A methionine on a strand, just past a short alanine-glycine loop, is the landmark of this site on the PAS domain S-box protein from an Actinomycetes bacterium. All structures and outcomes here were computed rather than measured, so every effect on binding is a prediction.

Target sequence: MTAAASRGEPMLQMTLLGEAVEHAPVGVFVFDEQGRYVAANAYACEQLGYTRDELLELRIGELAVSKPEALQEYERVVKGEDTDGVTQARRKDGSVVELRFRARETTIAGMTFYIGIAWAEDAAS

Starting design, a 91-residue minibinder: SEDLRRDVEYLAERMSPPDAIAYLKMKLSVAKYLLRLYKRRLKKADEEDDDDDDDDDDDTEEEKARMRAQIRVLKEKIEILEEAIRRLEAQ

Structure prediction before any mutation:
């Protein structure tokens, strides 16, 4: 490595990825072991019709149309399984969107969290 | 906590002190944000408990206990990060 040339580069990569993820064309969110949101990108907020501050007051399963199914998937992720599924979420305005999602365990600040990615299936098909 | 201490030692061995300090300060900022978030959640849970139309809801008390445990862990990790930064700044 050219240590003199790489000063600060890992931090720059983290910052660059953070900016990119904020505007990614999919919903990206982080939740804790109780399913509470601790982070959400702009797409997730727009897709669900909530501001970020509003989402931070909610749990992942509160927006699901079928709460038993959402709880079941949440429990699998917490037990360490990667998930890949489809769910129906209720937006703030009451409308429903069908979302494909994936979620897995991640580590932030030395603590266990869970990252999720969700996107709407193409409704125009 | 052991994973965090190991990560701090690994970074200190692989990065210049200024780069390691900057990286650890970023992690510290995130940990402090999470601490404020959980403290705010606990305060809200206590305020809703004062609504007093409850039975002794075991789920609510278990939830508050989990938040208190999370806060304790975050405080511990913050101490580890602050100590690591101080050590590097002393070099």
């Amino acid at each position: 490595m050219t240590a003199a040339a790489s000063r600060g580069e890992p931090m720059l990569q983290m910052t660059l990825l953070g900016e990119a993820v904020e505007h990614a064309p999919v919903g990206v969110f982080v939740f804790d072991e109780q399913g509470r949101y601790v982070a959400a990108n702009a797409y997730a907020c727009e897709q669900l019709g909530y501001t970020r501050d509003e989402l931070l007051e909610l749990r992942i399963g509160e927006l699901a149309v079928s709460k038993p199914e959402a709880l079941q998937e949440y429990e699998r992720v917490v037990k360490g399984e990667d998930t890949d599924g489809v769910t129906q979420a209720r937006r703030k305005d009451g409308s429903v969107v069908e979302l494909r999602f994936r979620a897995r365990e991640t580590t932030i600040a030395g603590m266990t969290f869970y990252i999720g990615i969700a996107w709407a299936e193409d409704a125009a098909s | 906590s052991e994973d965090l201490r190991r990560d701090v030692e690994y970074l200190a061995e692989r990065m210049s002190p200024p780069d390691a300090i900057a990286y650890l300060k970023m992690k510290l900022s995130v940990a402090k944000y999470l601490l404020r978030l959980y403290k705010r959640r606990l305060k809200k849970a206590d305020e809703e408990d004062d609504d007093d139309d409850d039975d002794d809801d075991d789920d609510t008390e278990e939830e508050k206990a989990r938040m208190r445990a999370q806060i304790r862990v975050l405080k511990e990790k913050i101490e580890i990060l602050e100590e690591a930064i101080r050590r590097l700044e002393a070099q």

That methionine, the target's M111, lay against binder helix 3. Helix 2 of the binder ran from the target's M11 and M14, across the hydrophobic V38 and F113, to the charged D32, R36 and E57. Each step was made on the best design so far, called the parent, and compared with it.

## Step 1: A31E, L34S, K44L

This variant ranked far lower than the starting design and could not be docked reliably. In the parent, binder L34 covered the target's V38 and F113, K44 formed a salt bridge with E57, and A31 only grazed A109. Serine is too small and polar to replace that hydrophobic cover, and leucine cannot pair with a carboxylate. Either loss could have contributed.

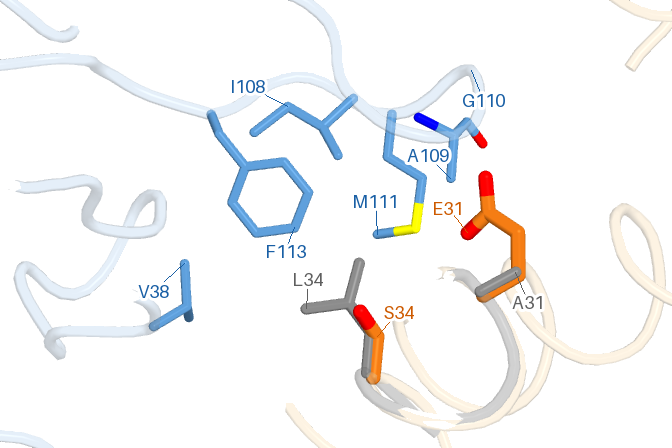
L34S and A31E laid onto the parent's pose near target V38, A109 and F113, with old side chains gray, new ones orange and target residues blue. Dashes in these pictures mark polar contacts in a single prediction; a bond that most other predictions lack is treated as absent in the text.

## Step 2: Y23L, R41L, K44I

Predicted affinity was lower, and the pose was uncertain. Binder Y23 had rested on the target's M11 and M14. R41 had paired with D32 and hydrogen-bonded to the backbone of Y37 and L56, while K44 had paired with E57. Aliphatic side chains at 41 and 44 can make none of these polar bonds, a plausible cost, though the smaller residue at 23 may also have mattered.

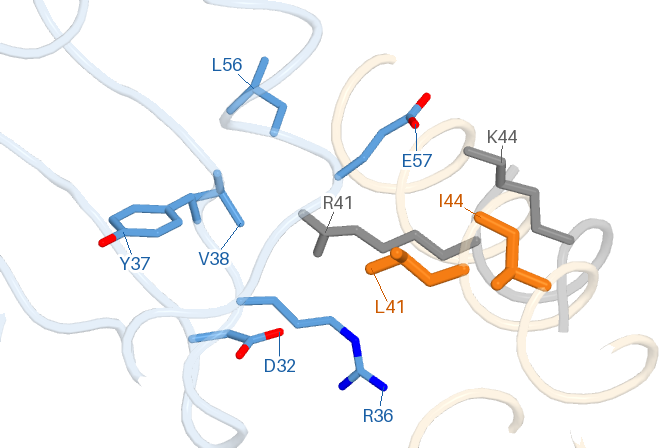
R41L and K44I beside target D32, Y37, L56 and E57.

## Step 3: R41K

R41K scored about level with the parent, which was retained. Lysine still lay along the target's R36 and bonded to the backbone of Y37 and L56, but the salt bridge to D32 and the close approach of like charges at R36 both disappeared. Elsewhere, binder M67 reached R36, and D19 left the target's R7 and G8. The salt bridge from position 41 therefore appeared dispensable.

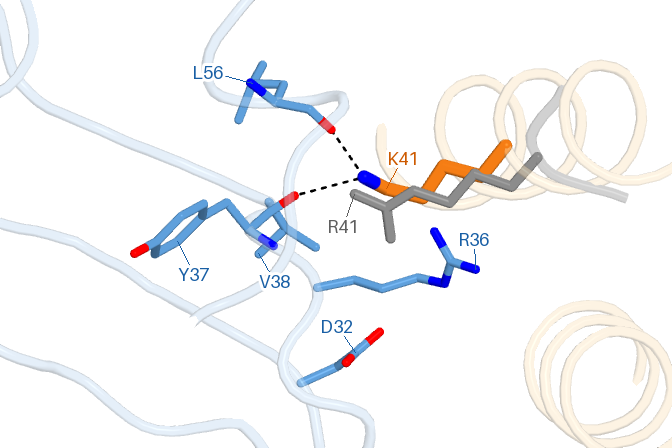
R41K with target D32, R36, Y37 and L56.

## Step 4: Y33D, R66L, L74E

The combination was predicted to bind much worse and gave no dependable model of the complex. Binder L74 had sat against the target's M111, R66 against Q34, and Y33 at the fringe of V38 and L56. A carboxylate beside methionine gives up water without gaining a partner, so L74E was a likely liability, although the other changes were not tested separately.

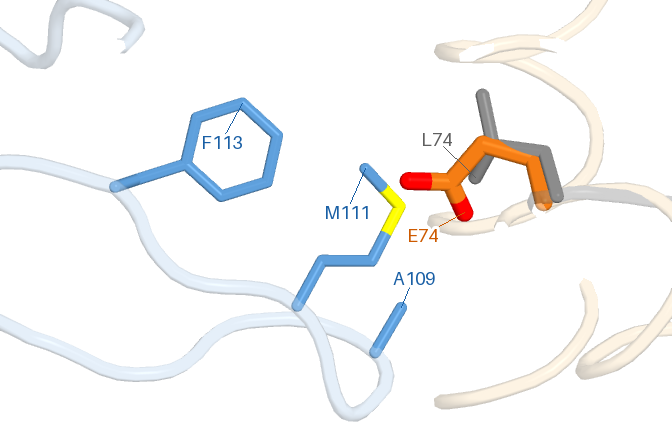
L74E laid onto the parent's pose near target A109, M111 and F113.

## Step 5: E63F

E63F was predicted to be harmless but offered no gain, and it was not kept. The binder's glutamate had formed salt bridges with the target's R36 and R59, whereas phenylalanine lay against Q34 and R36. An aromatic ring can rest along an arginine side chain, which may have offset the lost charge pairing.

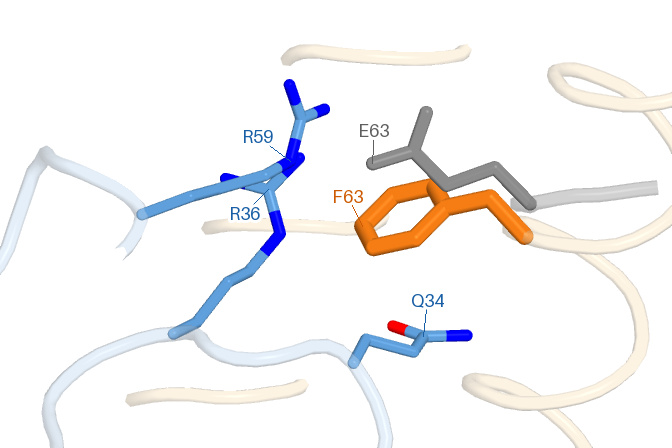
E63F with target Q34, R36 and R59.

## Step 6: R41W, D59M, E63D

This variant scored above the parent and replaced it. Binder W41 contacted the target's V38 as well as R36 and hydrogen-bonded to the L56 backbone, giving up the bonds to D32 and Y37. D63 kept a salt bridge with R59, and position 59 of the binder made no lasting contact before or after. Binder M67 also settled against R36 and Q70 against M111, while D19 lost its bond to G8.

Tryptophan offers a broad hydrophobic face and a hydrogen-bond donor without placing positive charge beside R36. That could explain the gain, but the three changes were only assessed together.

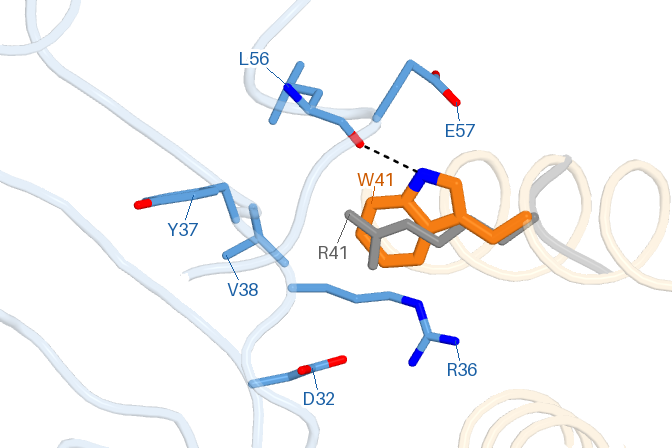
R41W among target D32, R36, Y37, V38 and L56.

## Step 7: Y10S, R14E, L74N

These changes were predicted to be harmful. In binder helix 1, serine lost the contact that Y10 had made with the target's M1, and position 14 stayed clear of the target. N74 only brushed M111, where leucine had fitted closely. Binder Y38 also lost packing against D32, and K77 against G110. New contacts from M26 and Y33 apparently did not compensate for this reduced coverage.

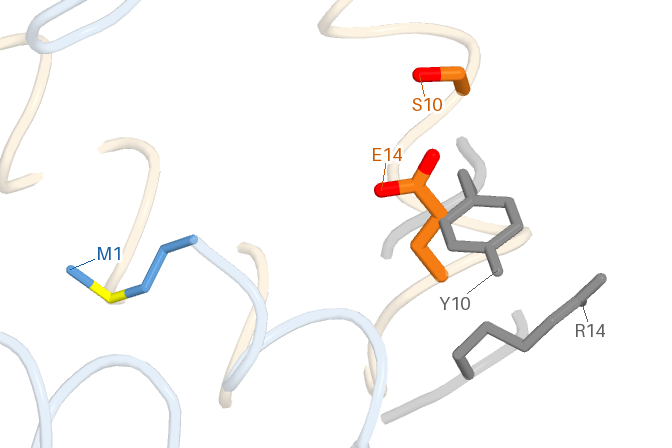
R14E and Y10S with target M1.

## Step 8: M26G, W41K, Q70N

The variant ranked about the same as the parent and was set aside. Glycine at binder position 26 gave up most of the contact with the target's M11, while N70 remained against M111. K41 lost the packing against R36 and V38 but bonded to the backbone of both Y37 and L56, and binder K44 moved closer against E57. Tryptophan was thus not required at 41, at least in this combination.

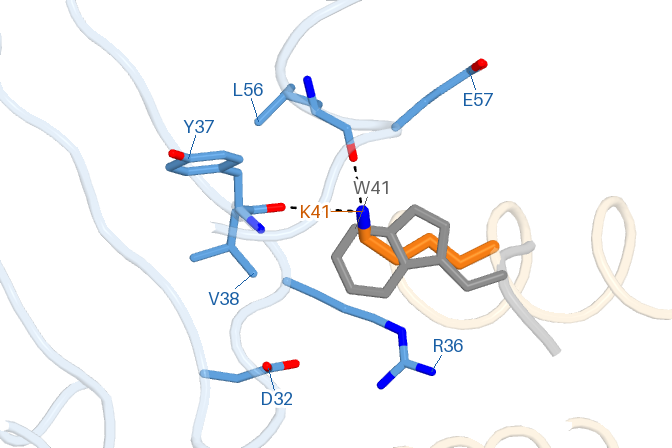
W41K near target R36, Y37, V38 and L56.

## Step 9: L34H, D63K, V73K

The design was predicted to bind worse, and its placement on the target was unreliable. Histidine put a polar ring where binder L34 had covered the target's V38 and F113. D63K turned a partner of the target's R59 into a like charge, and V73K put a charge where valine had met M111. Each was a plausible mismatch, and their effects could not be separated.

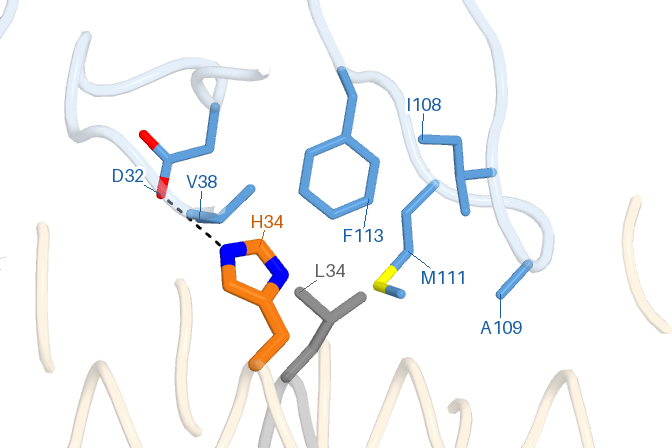
L34H near target V38, I108, M111 and F113.

## Step 10: V73M

Predicted affinity was essentially unchanged by V73M, so valine stayed. Methionine touched the target's M111 just as valine had, and binder M26 gained contact with M14. The position seemed to accept a longer hydrophobic side chain without benefiting from it.

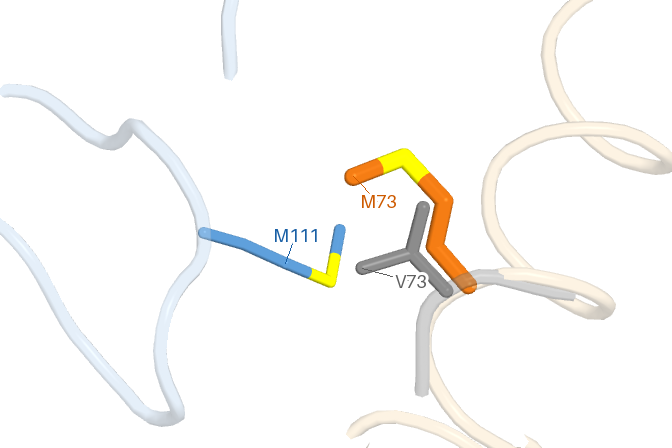
V73M beside target M111.

## Step 11: K77R

K77R ranked higher and was carried forward. The binder's lysine had bonded to the backbone of the target's G110 and lain against G110 and M111, whereas arginine rested on A109. Binder Y38 shifted its packing from D32 to M111, and Q70 formed a hydrogen bond with Q34.

As the only change, K77R accounted for the predicted gain. The flat guanidinium group may suit this exposed loop, but the contacts alone did not establish why.

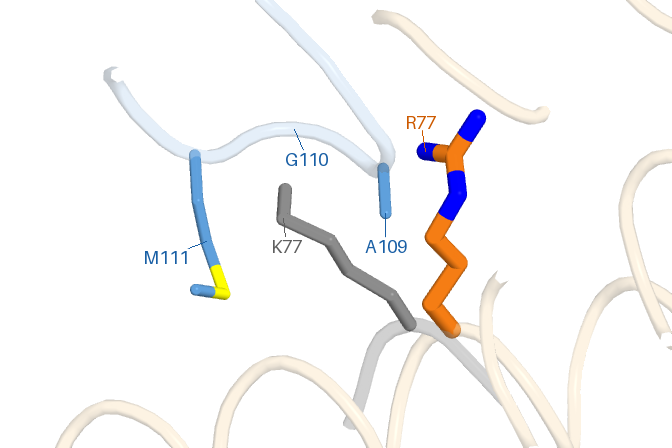
K77R at target A109, G110 and M111.

## Step 12: Y33E, Y38K, L74E

This variant scored far below the parent, with no credible bound arrangement. Binder Y38 had hydrogen-bonded to the target's D32 while touching M111. Lysine might pair with D32 but lacks the ring to cover methionine. L74E again put a carboxylate by M111, and Y33E added another near V38 and L56. Introducing charge over these hydrophobic surfaces was the likely cause.

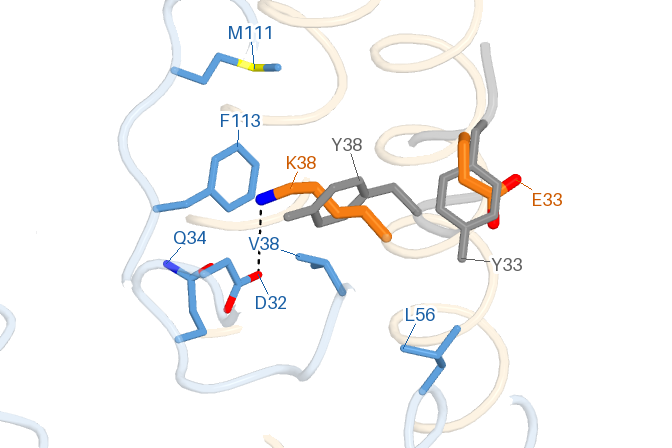
Y38K and Y33E near target D32, V38, L56 and M111.

## Step 13: A22Q

A22Q was predicted to be neutral and was not adopted. The longer glutamine reached the target's M11, which the binder's alanine had only skimmed in this parent. Extra contact at this end of the interface apparently counted for little, consistent with the tolerance of M26G in step 8.

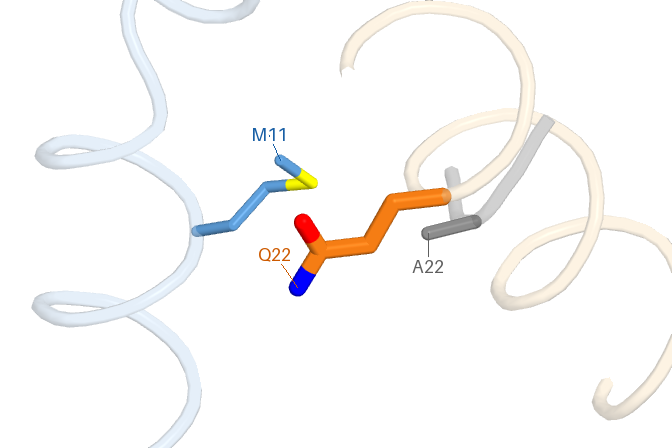
A22Q beside target M11.

## Step 14: P17T, A31H, Q70N

Predicted affinity was higher, and the variant became the parent. Binder H31 reached the target's A109, with which alanine had made no consistent contact. N70 stayed against M111 but lost the hydrogen bond to Q34, and position 17 remained off the interface. Added coverage of the loop by H31 was a reasonable explanation, though an effect of N70, or of T17 on the binder's fold, could not be excluded.

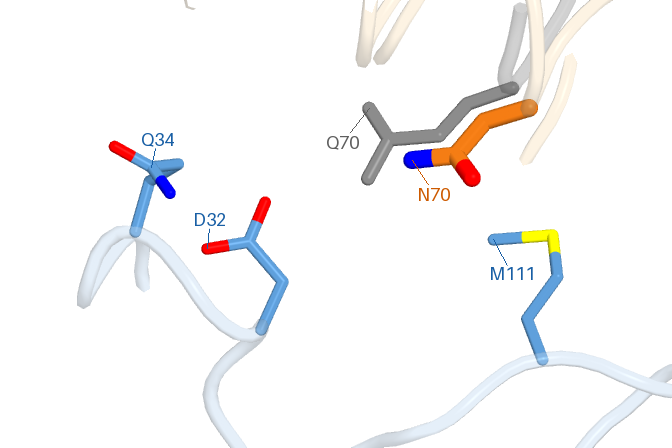
Q70N with target D32, Q34 and M111.

## Step 15: V8I, E62D, M67D

The result scored on a par with the parent, and none of the changes was kept. Binder positions 8 and 62 did not engage the target. D67 replaced methionine's packing against the target's R36 with a salt bridge and added a hydrogen bond to Q34. Meanwhile, binder D63 lost its salt bridges to R36 and R59, so the new pairing may simply have substituted for the old.

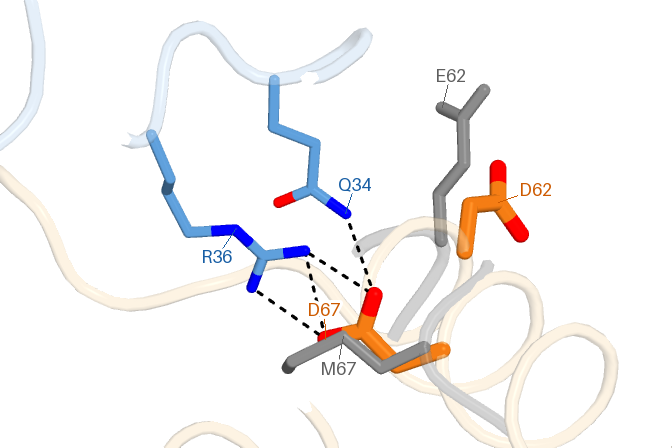
M67D and E62D near target Q34 and R36.

## Step 16: Y10I, Y33V, W41Y

This variant was predicted to bind about as well as the parent, which stood. Binder position 10 had no persistent contact with either side chain, and V33 lost the hydrogen bond that tyrosine had made to the target's V38 backbone. Y41 no longer touched V38, but it lay against R36 and bonded to the backbone of Y37 and L56. Like arginine, lysine and tryptophan, it preserved the bond to L56.

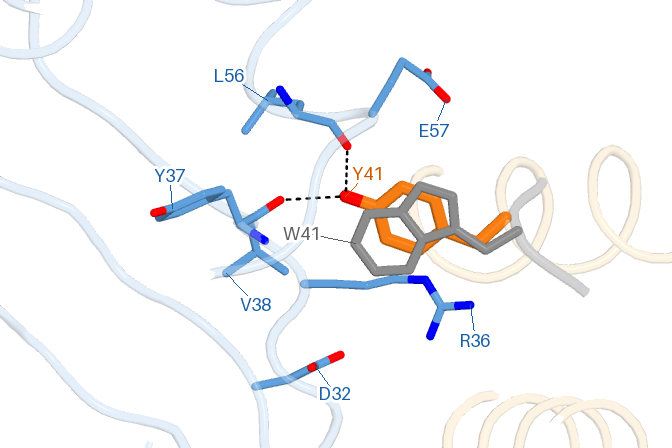
W41Y with target R36, Y37, V38 and L56.

## The final design

The best design came from step 14 and carried P17T, A31H, R41W, D59M, E63D, Q70N and K77R. It ranked far higher than the start, with a confidently modeled interface.

Final sequence: SEDLRRDVEYLAERMSTPDAIAYLKMKLSVHKYLLRLYKRWLKKADEEDDDDDDDDDDMTEEDKARMRANIRVLKERIEILEEAIRRLEAQ

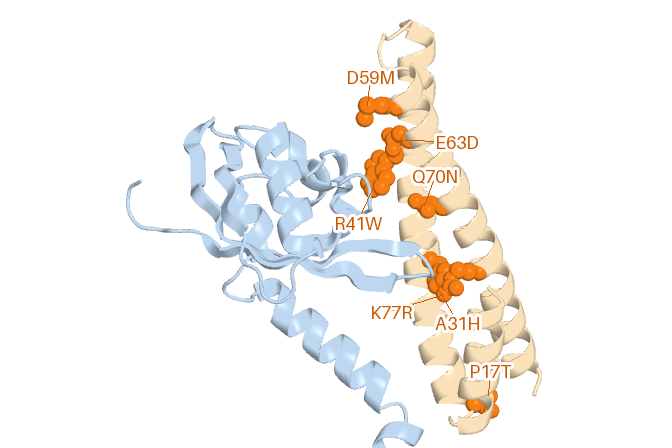
The final complex, with the target pale blue, the binder pale orange and side chains that differ from the start as orange spheres.

The predictions favor hydrophobic cover of the target's V38, F113 and M111, supplied by binder L34, L37, Y38 and L74, with Y38 also bonding to D32. They argue against polar or charged replacements at 34 and 74, which always accompanied losses, although never as lone changes. Beside the target's A109 and G110, they favor arginine at binder position 77 and possibly histidine at 31.

At binder position 41, the models favor a long or aromatic side chain able to donate a hydrogen bond to the target's L56 backbone. Positive charge facing E57, from K44 and R40 in the final design, appears worth keeping, since both variants with an aliphatic residue at 44 ranked lower. Near the target's R36 and R59, acidic or aromatic side chains were accepted, while added positive charge is probably best avoided. Contacts with M11 appeared to leave the most freedom.